# Substitutions in a nanobody against an HTH iclR-type domain

Our target was an HTH iclR-type domain-containing protein from unclassified Candidatus Rokubacteria.

Target sequence: MDDWWGEVEREVLACLEGRRAVPVSDVAKRLGVSESAAASLLALLAGEGKVRICAVERPTSAARRPE

Starting nanobody, numbered sequentially: QVQLVESGGGLVQAGDSLRLSCAASGRTGNIVANAWFRQAPGKEREFVAAILQDGRNTYYADSVRGRFTISKDNAKNTVNLRMNSLKSEDTAIYYCAAMEEDADYSYNYEDFFGYWGQGTQVTVSS

Structure prediction before any mutation:
Amino acid sequence: MDDWWGEVEREVLACLEGRRAVPVSDVAKRLGVSESAAASLLALLAGEGKVRICAVERPTSAARRPE
Amino acid sequence: QVQLVESGGGLVQAGDSLRLSCAASGRTGNIVANAWFRQAPGKEREFVAAILQDGRNTYYADSVRGRFTISKDNAKNTVNLRMNSLKSEDTAIYYCAAMEEDADYSYNYEDFFGYWGQGTQVTVSS
């Protein structure tokens, strides 16, 4: 277990334990990062086939698109 | 963009401690992870430690776990590596690195790190 990225994956998968899907905010809190940072990390994990991104939604107010 | 400058390297004896610092400047607000890597002569660069954005989640290579501590001070834009119980096999150039929010996918996670310092030499004599 010398691979820190593998440890990040395990923390993310722990958020999914017993759940079909979780909000990005749960991952952000688990990892100690902003929601935009969590979304970025999740995209990398999805590219590796470790998670699947299953939903997006329109915000309840007119929010700027994240960068 | 982001500039990283390491400091604190030097020549020490086995068993000694040493503290490396990495000063970040520029547009640091999108950094999601900071890391230290090292490269000994004739060897491939290897991961040492990483820290996530708010400083609470840290990760270590097995060879340094329990001896090295990574930390960061977001107010000062610095990342530190405290190295205790140094061994001759810790001799290397130590690089600090930063991963930005928009890192591209790669099979090699070192490629996630878009910003690198120039390196600081640590030499541990027995």

Every structure and outcome here was computed, by modelling the complex and assessing its interface, and none was measured.

## Trial 1: Gln53→Pro/Tyr105→Arg/Tyr109→Glu/Phe112→Leu

The predicted effect of these four substitutions was strongly negative, and we kept the starting nanobody as the working design. Its CDR2 residue Gln53 had hydrogen-bonded to the backbone of target Ser34, while the three CDR3 aromatics covered a patch including target Trp4, Trp5 and Leu44. The variant could not be placed reliably, so we could only suspect that losing the amide and rings mattered.

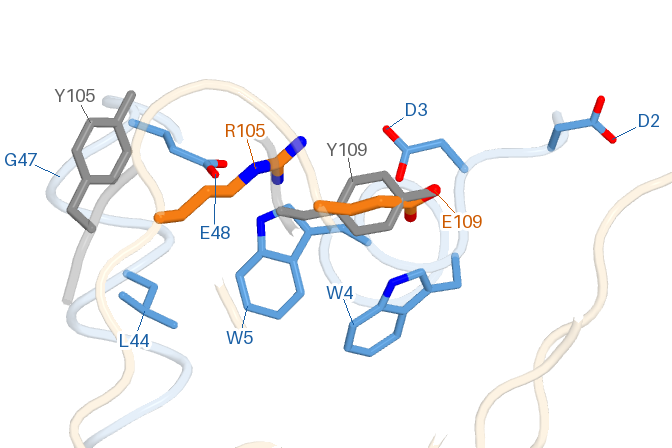
Tyr105→Arg/Tyr109→Glu are overlaid on the earlier pose near target Trp4, Leu44 and Glu48, with old side chains gray, new ones orange and target residues blue. Here and below, any dashes link polar atoms that lie close in one sampled model; some don't hold up in repeat predictions, and the text doesn't count them.

## Trial 2: Asp104→Thr

With threonine at this CDR3 position, the nanobody was predicted to bind better, and it became the working design. Both side chains only grazed target Leu44, but binder Tyr109 gained a hydrogen bond to target Glu48. Removing a negative charge may have helped indirectly.

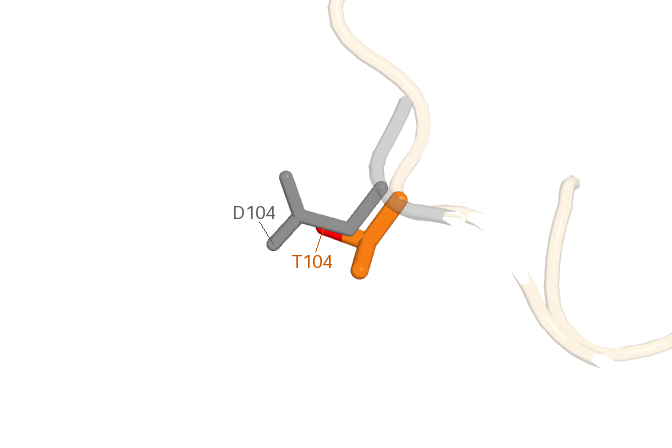
Asp104→Thr is shown, with no target residue near enough to draw.

## Trial 3: Asp54→Asn/Phe112→Tyr

The modelled interface deteriorated, and the pair was dropped. In CDR2, Asn54 hydrogen-bonded to the target backbone at Leu31 instead of Gly32. Binder Tyr112 kept the ring contacts and bonded to target Glu48, but binder Tyr109 lost its own bond there, so perhaps one donor merely replaced another.

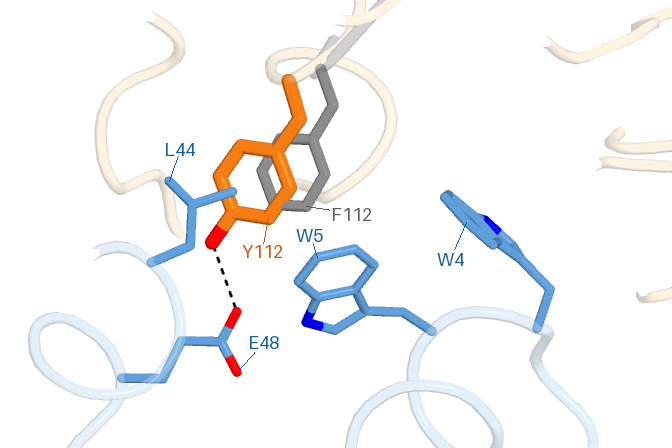
Phe112→Tyr appears with target Trp4, Trp5, Leu44 and Glu48.

## Trial 4: Asp54→Asn/Met99→Leu/Tyr109→Lys/Phe112→Tyr

This variant was predicted to bind more tightly, and all four substitutions were carried forward. Target Glu48 now had two partners, a salt bridge from Lys109 and a hydrogen bond from Tyr112, and both binder residues lay against target Trp5. Binder Leu99, like the methionine, made only glancing contact. The charge pairing plausibly explained the difference from trial 3, although lysine and leucine arrived together.

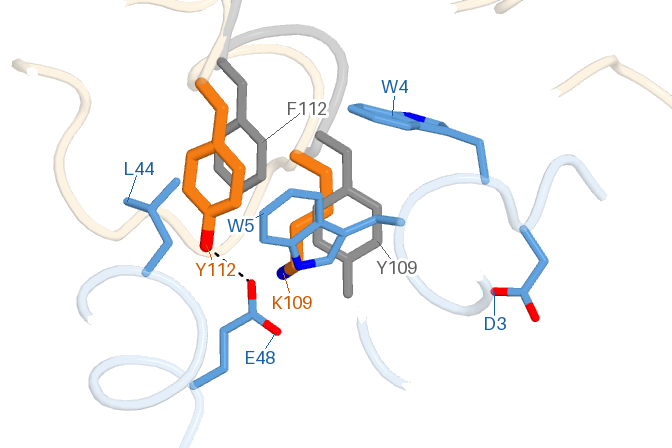
Tyr109→Lys/Phe112→Tyr are drawn beside target Trp5, Leu44 and Glu48.

## Trial 5: Tyr59→Leu/Glu101→Asp/Tyr105→Gln/Tyr112→Asn

Here the nanobody was predicted to bind far more weakly, so the working design stood. The pose shifted, binder Gln105 had no lasting contact, and Asn112 lost the bond to target Glu48. The shorter Asp101 still reached target Ser36 but not Ser40. Shedding three tyrosines probably cost too much packing surface.

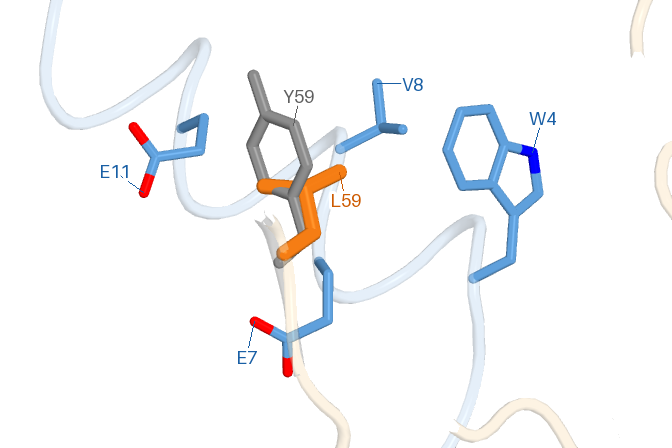
Tyr59→Leu is shown near target Trp4, Glu7, Val8 and Glu11, with the old binder overlaid on the new pose.

## Trial 6: Ala50→Gly/Tyr112→Phe

These two trims were predicted to be very harmful and were discarded. They removed a CDR2 methyl group that touched target Trp4 and the hydroxyl that bonded to target Glu48. No dependable complex emerged, and either loss could have contributed.

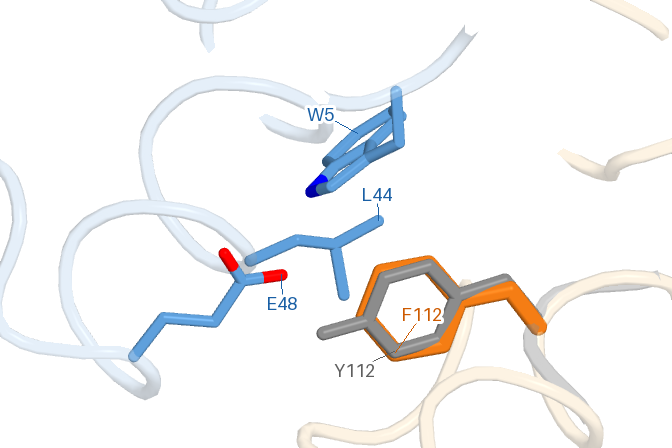
Tyr112→Phe is overlaid on the earlier pose beside target Trp5, Leu44 and Glu48.

## Trial 7: Ala50→Glu/Leu52→Ile/Asn57→Asp/Tyr105→Ile

The predicted effect was sharply negative, and nothing was kept. Binder Ala50 had sat against target Trp4, with Leu52 and Asn57 against target Leu31. Carboxylates may have suited these nonpolar neighbours poorly, but the variant's placement was too uncertain to tell.

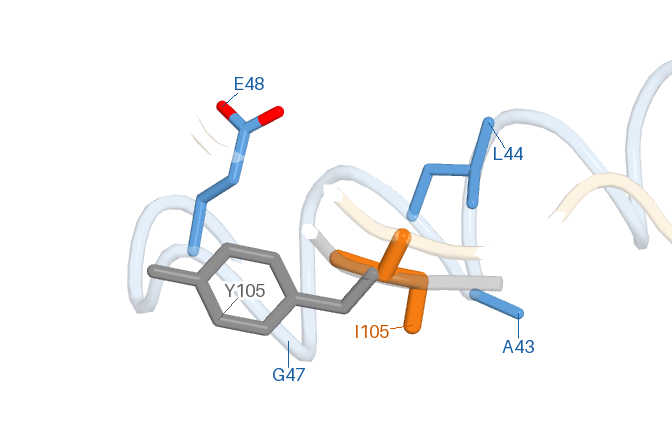
Tyr105→Ile is overlaid on the earlier pose near target Leu44, Gly47 and Glu48.

## Trial 8: Tyr105→Val

Valine was predicted to be harmless, though without a gain it was not adopted. It still met target Gly47 while losing touch with Glu48. Apparently, this CDR3 position did not require a ring.

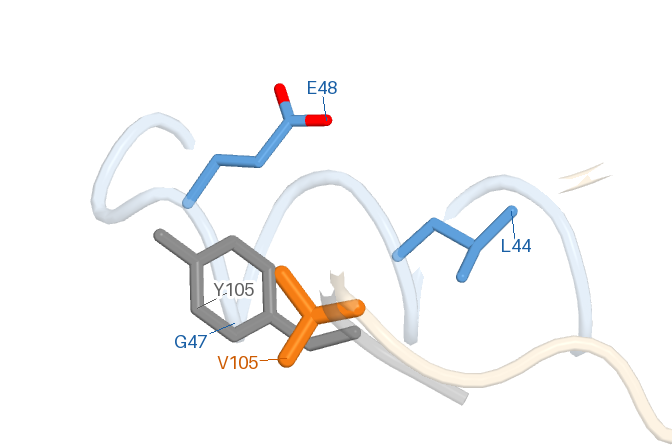
Tyr105→Val appears with target Leu44, Gly47 and Glu48.

## Trial 9: Asn57→Ile

Predicted binding was about the same, and asparagine stayed. Isoleucine gave up a hydrogen bond to the backbone of target Arg30 but still leaned on Leu31. Elsewhere, binder Arg65 lost its salt bridge to target Glu7, perhaps offset by new contacts from binder Asn54 and Leu99.

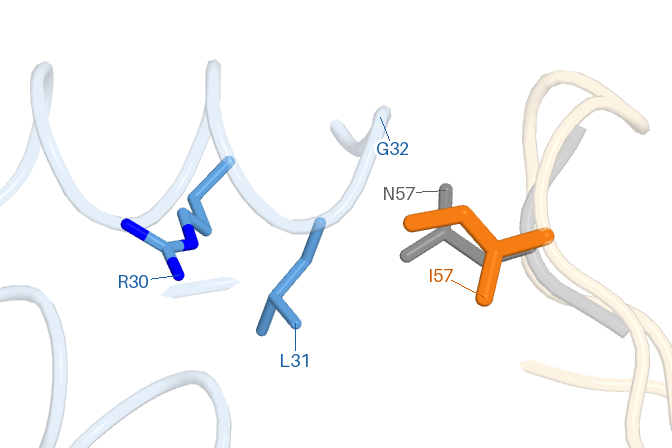
Asn57→Ile is drawn beside target Arg30, Leu31 and Gly32.

## Trial 10: Tyr112→Phe

With this substitution alone, the nanobody was predicted to bind far worse, so tyrosine remained. Phenylalanine still rested against target Trp5 and Leu44 but could not hydrogen-bond to Glu48. That pointed to the hydroxyl as important, at least alongside binder Lys109, and offered a likely explanation for trial 6.

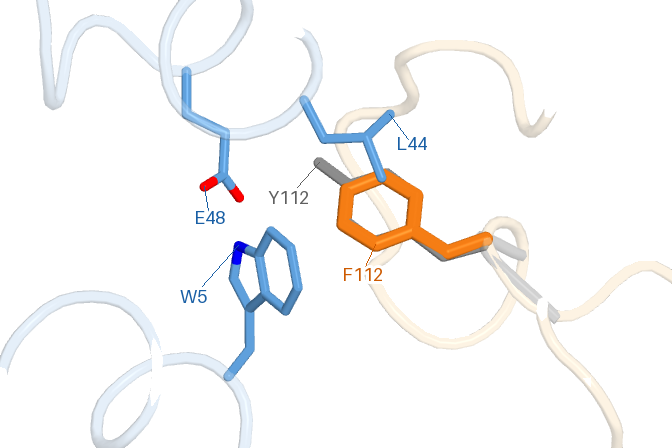
Tyr112→Phe is shown with target Trp5, Leu44 and Glu48.

## Trial 11: Leu52→Gln/Tyr59→Phe/Tyr105→His/Tyr112→Phe

The modelled interface deteriorated severely, and we kept the working design. No trustworthy arrangement was found. Losing the Tyr112 hydroxyl might have been enough, but the variant also put a polar glutamine where leucine had met target Leu31 and Val33.

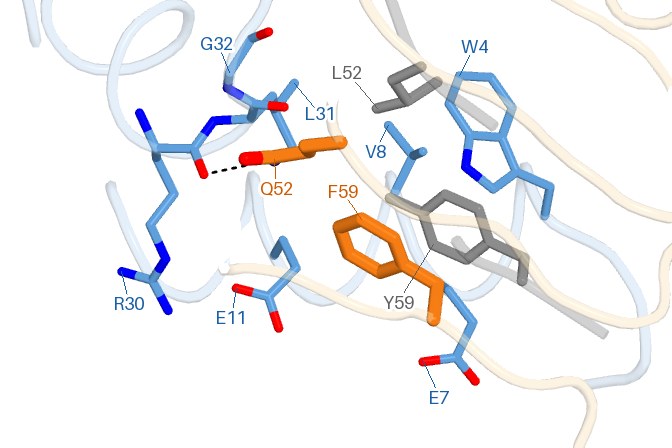
Leu52→Gln/Tyr59→Phe appear near target Trp4, Glu7, Val8 and Leu31.

## Trial 12: Asn57→Ile/Glu101→Leu

Much weaker binding was predicted for this pair, which was left behind with its pose unresolved. In CDR3, Glu101 had hydrogen-bonded to target Ser36 and the backbone of Ala37, bonds a leucine side chain cannot make. Since Asn57→Ile alone had been harmless, suspicion fell on Glu101→Leu.

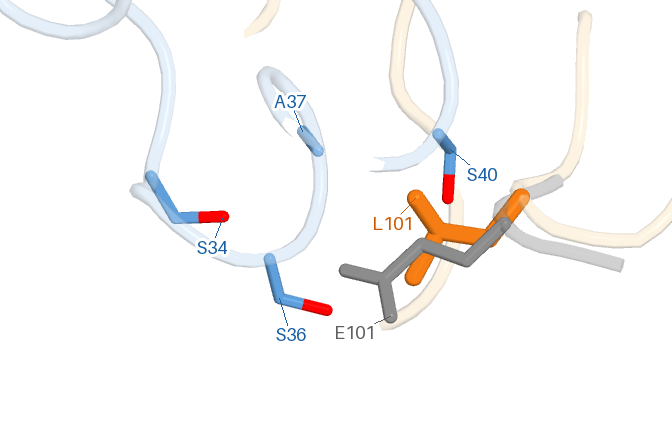
Glu101→Leu is drawn with target Ser34, Ser36, Ala37 and Ser40.

## Trial 13: Gln53→Val/Ala103→Ile

Together these were predicted to be highly harmful, and neither was retained. Valine lacked the amide that had reached the backbone of target Ser34, and isoleucine added bulk where alanine had met target Leu44. Without a reliable pose, a lost bond and crowding both remained possible.

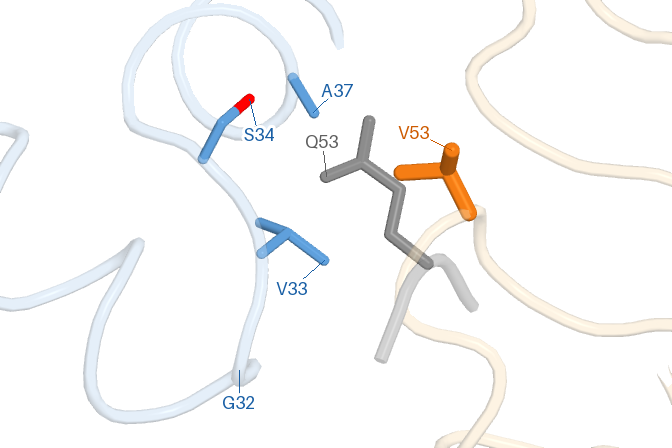
Gln53→Val is shown beside target Gly32, Val33, Ser34 and Ala37.

## Trial 14: Val32→Met/Gln53→Ile/Asn54→Leu/Tyr112→Leu

This set had a large negative predicted effect and was rejected. It lengthened CDR1 residue Val32, which had nestled against target Ala37 and Leu41, and removed three polar side chains, including Tyr112. The model offered no convincing placement that might have separated these causes.

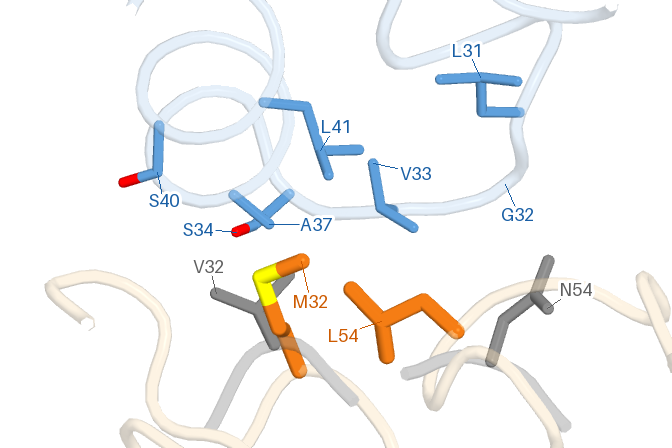
Val32→Met/Asn54→Leu appear near target Gly32, Ala37 and Leu41.

## Trial 15: Ala33→Ile/Asn34→Ser

The modelled interface improved, and both CDR1 substitutions joined the working design. Neither original residue had consistently touched the target, and binder Ser34 still did not, but Ile33 reached target Val8. Binder Leu99 also settled against target Leu44. Added hydrophobic packing was the natural reading, though an indirect contribution from serine could not be excluded.

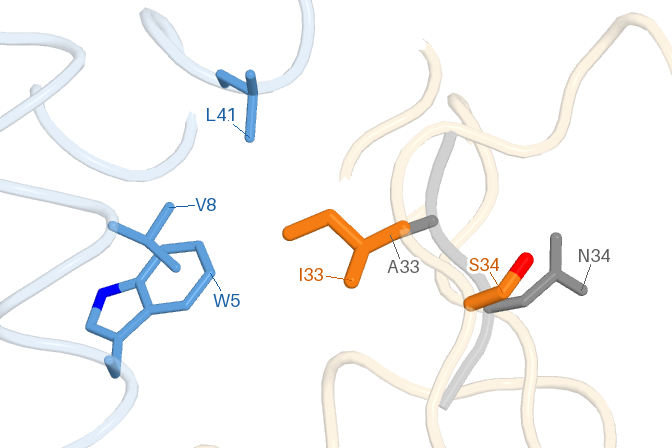
Ala33→Ile/Asn34→Ser are drawn with target Trp5, Val8 and Leu41.

## Trial 16: Gly29→Ser

The predicted effect was neutral, so glycine stayed. Neither residue engaged the target steadily from this CDR1 position, and contacts lost elsewhere, at binder Asp62 and Glu101, seemed to cost little.

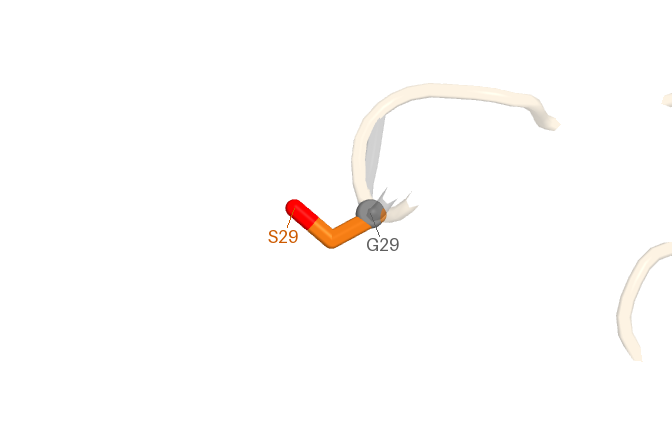
Gly29→Ser is shown, with no target residue within drawing range.

## Trial 17: Asn54→Trp/Asn57→Leu/Glu100→Ser/Tyr105→Ile

Predicted binding hardly changed, and the working design stood. Binder Trp54 spread across target Gly32, Val33 and Ser34, Ile105 preserved the tyrosine's contacts, and position 100 remained peripheral. However, binder positions 57 and 59 lost their hydrogen bonds to target Glu11, and Ile33 parted from target Val8. Gains and losses may have cancelled.

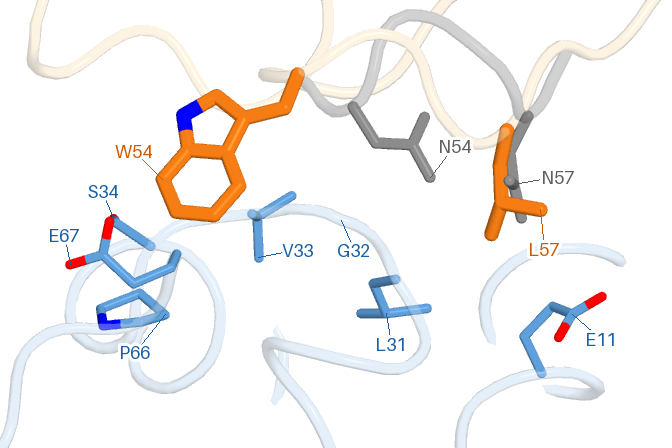
Asn54→Trp/Asn57→Leu appear beside target Glu11, Leu31, Gly32, Val33 and Ser34.

## Trial 18: Val32→Glu/Leu99→Phe/Tyr105→His/Phe113→Tyr

This variant was predicted to bind much worse and was set aside. It introduced a charge where valine had met target Ala37 and Leu41, and enlarged the side chains facing target Trp4, Trp5 and Leu44. Charge burial or crowding seemed plausible, but its position on the target was uncertain.

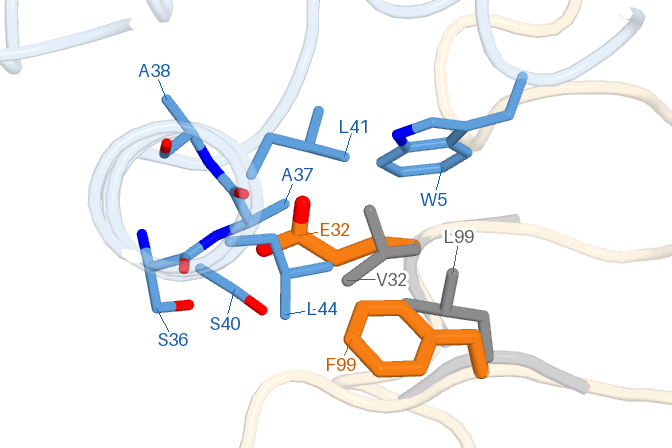
Val32→Glu/Leu99→Phe are overlaid on the earlier pose near target Trp5, Ala37, Leu41 and Leu44.

## Trial 19: Lys109→Tyr/Tyr112→Phe

Restoring these two starting residues was predicted to be harmful, so lysine and tyrosine stayed. Both rings touched target Trp5, but the salt bridge and hydrogen bond to target Glu48 disappeared. Packing alone apparently could not replace them.

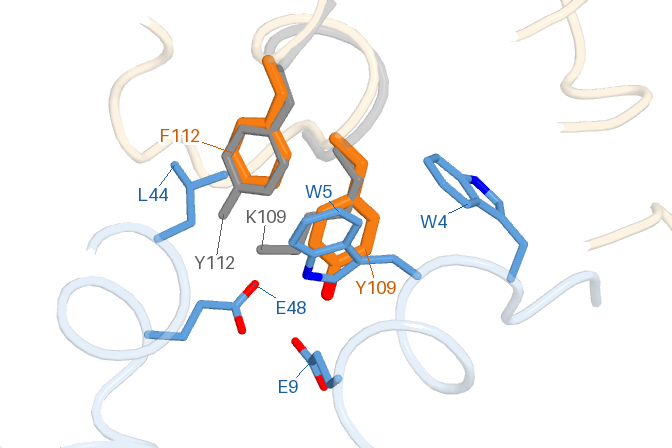
Lys109→Tyr/Tyr112→Phe are drawn with target Trp5, Leu44 and Glu48.

## What this target wanted from a binder

The best design came from trial 15 and carried Ala33→Ile/Asn34→Ser/Asp54→Asn/Met99→Leu/Asp104→Thr/Tyr109→Lys/Phe112→Tyr. It was predicted to bind far better than the starting nanobody, with a confidently modelled interface.

Final sequence: QVQLVESGGGLVQAGDSLRLSCAASGRTGNIVISAWFRQAPGKEREFVAAILQNGRNTYYADSVRGRFTISKDNAKNTVNLRMNSLKSEDTAIYYCAALEEDATYSYNKEDYFGYWGQGTQVTVSS

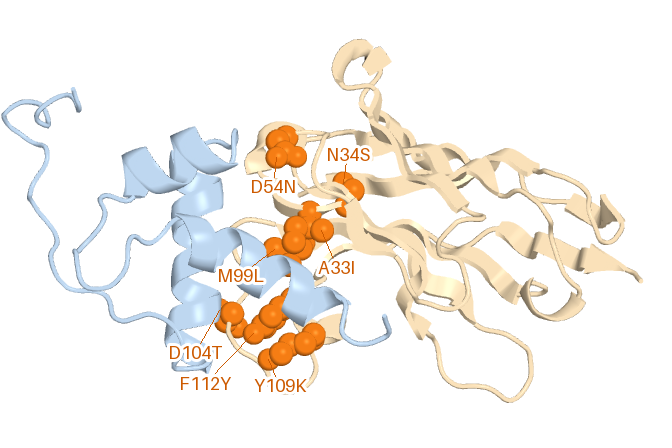
The final complex is shown with the target pale blue, the binder pale orange and side chains that differ from the start as orange spheres.

Most clearly, the predictions favored Lys109 and Tyr112 together, offering a positive charge and a hydroxyl to target Glu48 while covering target Trp5. They also favored a hydrophobic surface against the target's helices: binder Phe47 and Phe113 at target Trp4, Ile33 at target Val8, Val32 at target Ala37 and Leu41, and Leu99 and Ala103 at target Leu44.

Around that surface, the favored design supplied polar partners, with Gln53 at the backbone of target Ser34, Glu101 at target Ser36, and Asn57 and Tyr59 at target Glu11. Threonine was preferred to aspartate at binder position 104, while positions 29, 57 and 105 each tolerated a single substitution.

Above all, the predictions argued against removing the Tyr112 hydroxyl beside Lys109. Less directly, since those substitutions came in groups, they discouraged nonpolar replacements for binder Gln53 and Glu101, acids at positions 32 and 50, and extra bulk at positions 99 and 103.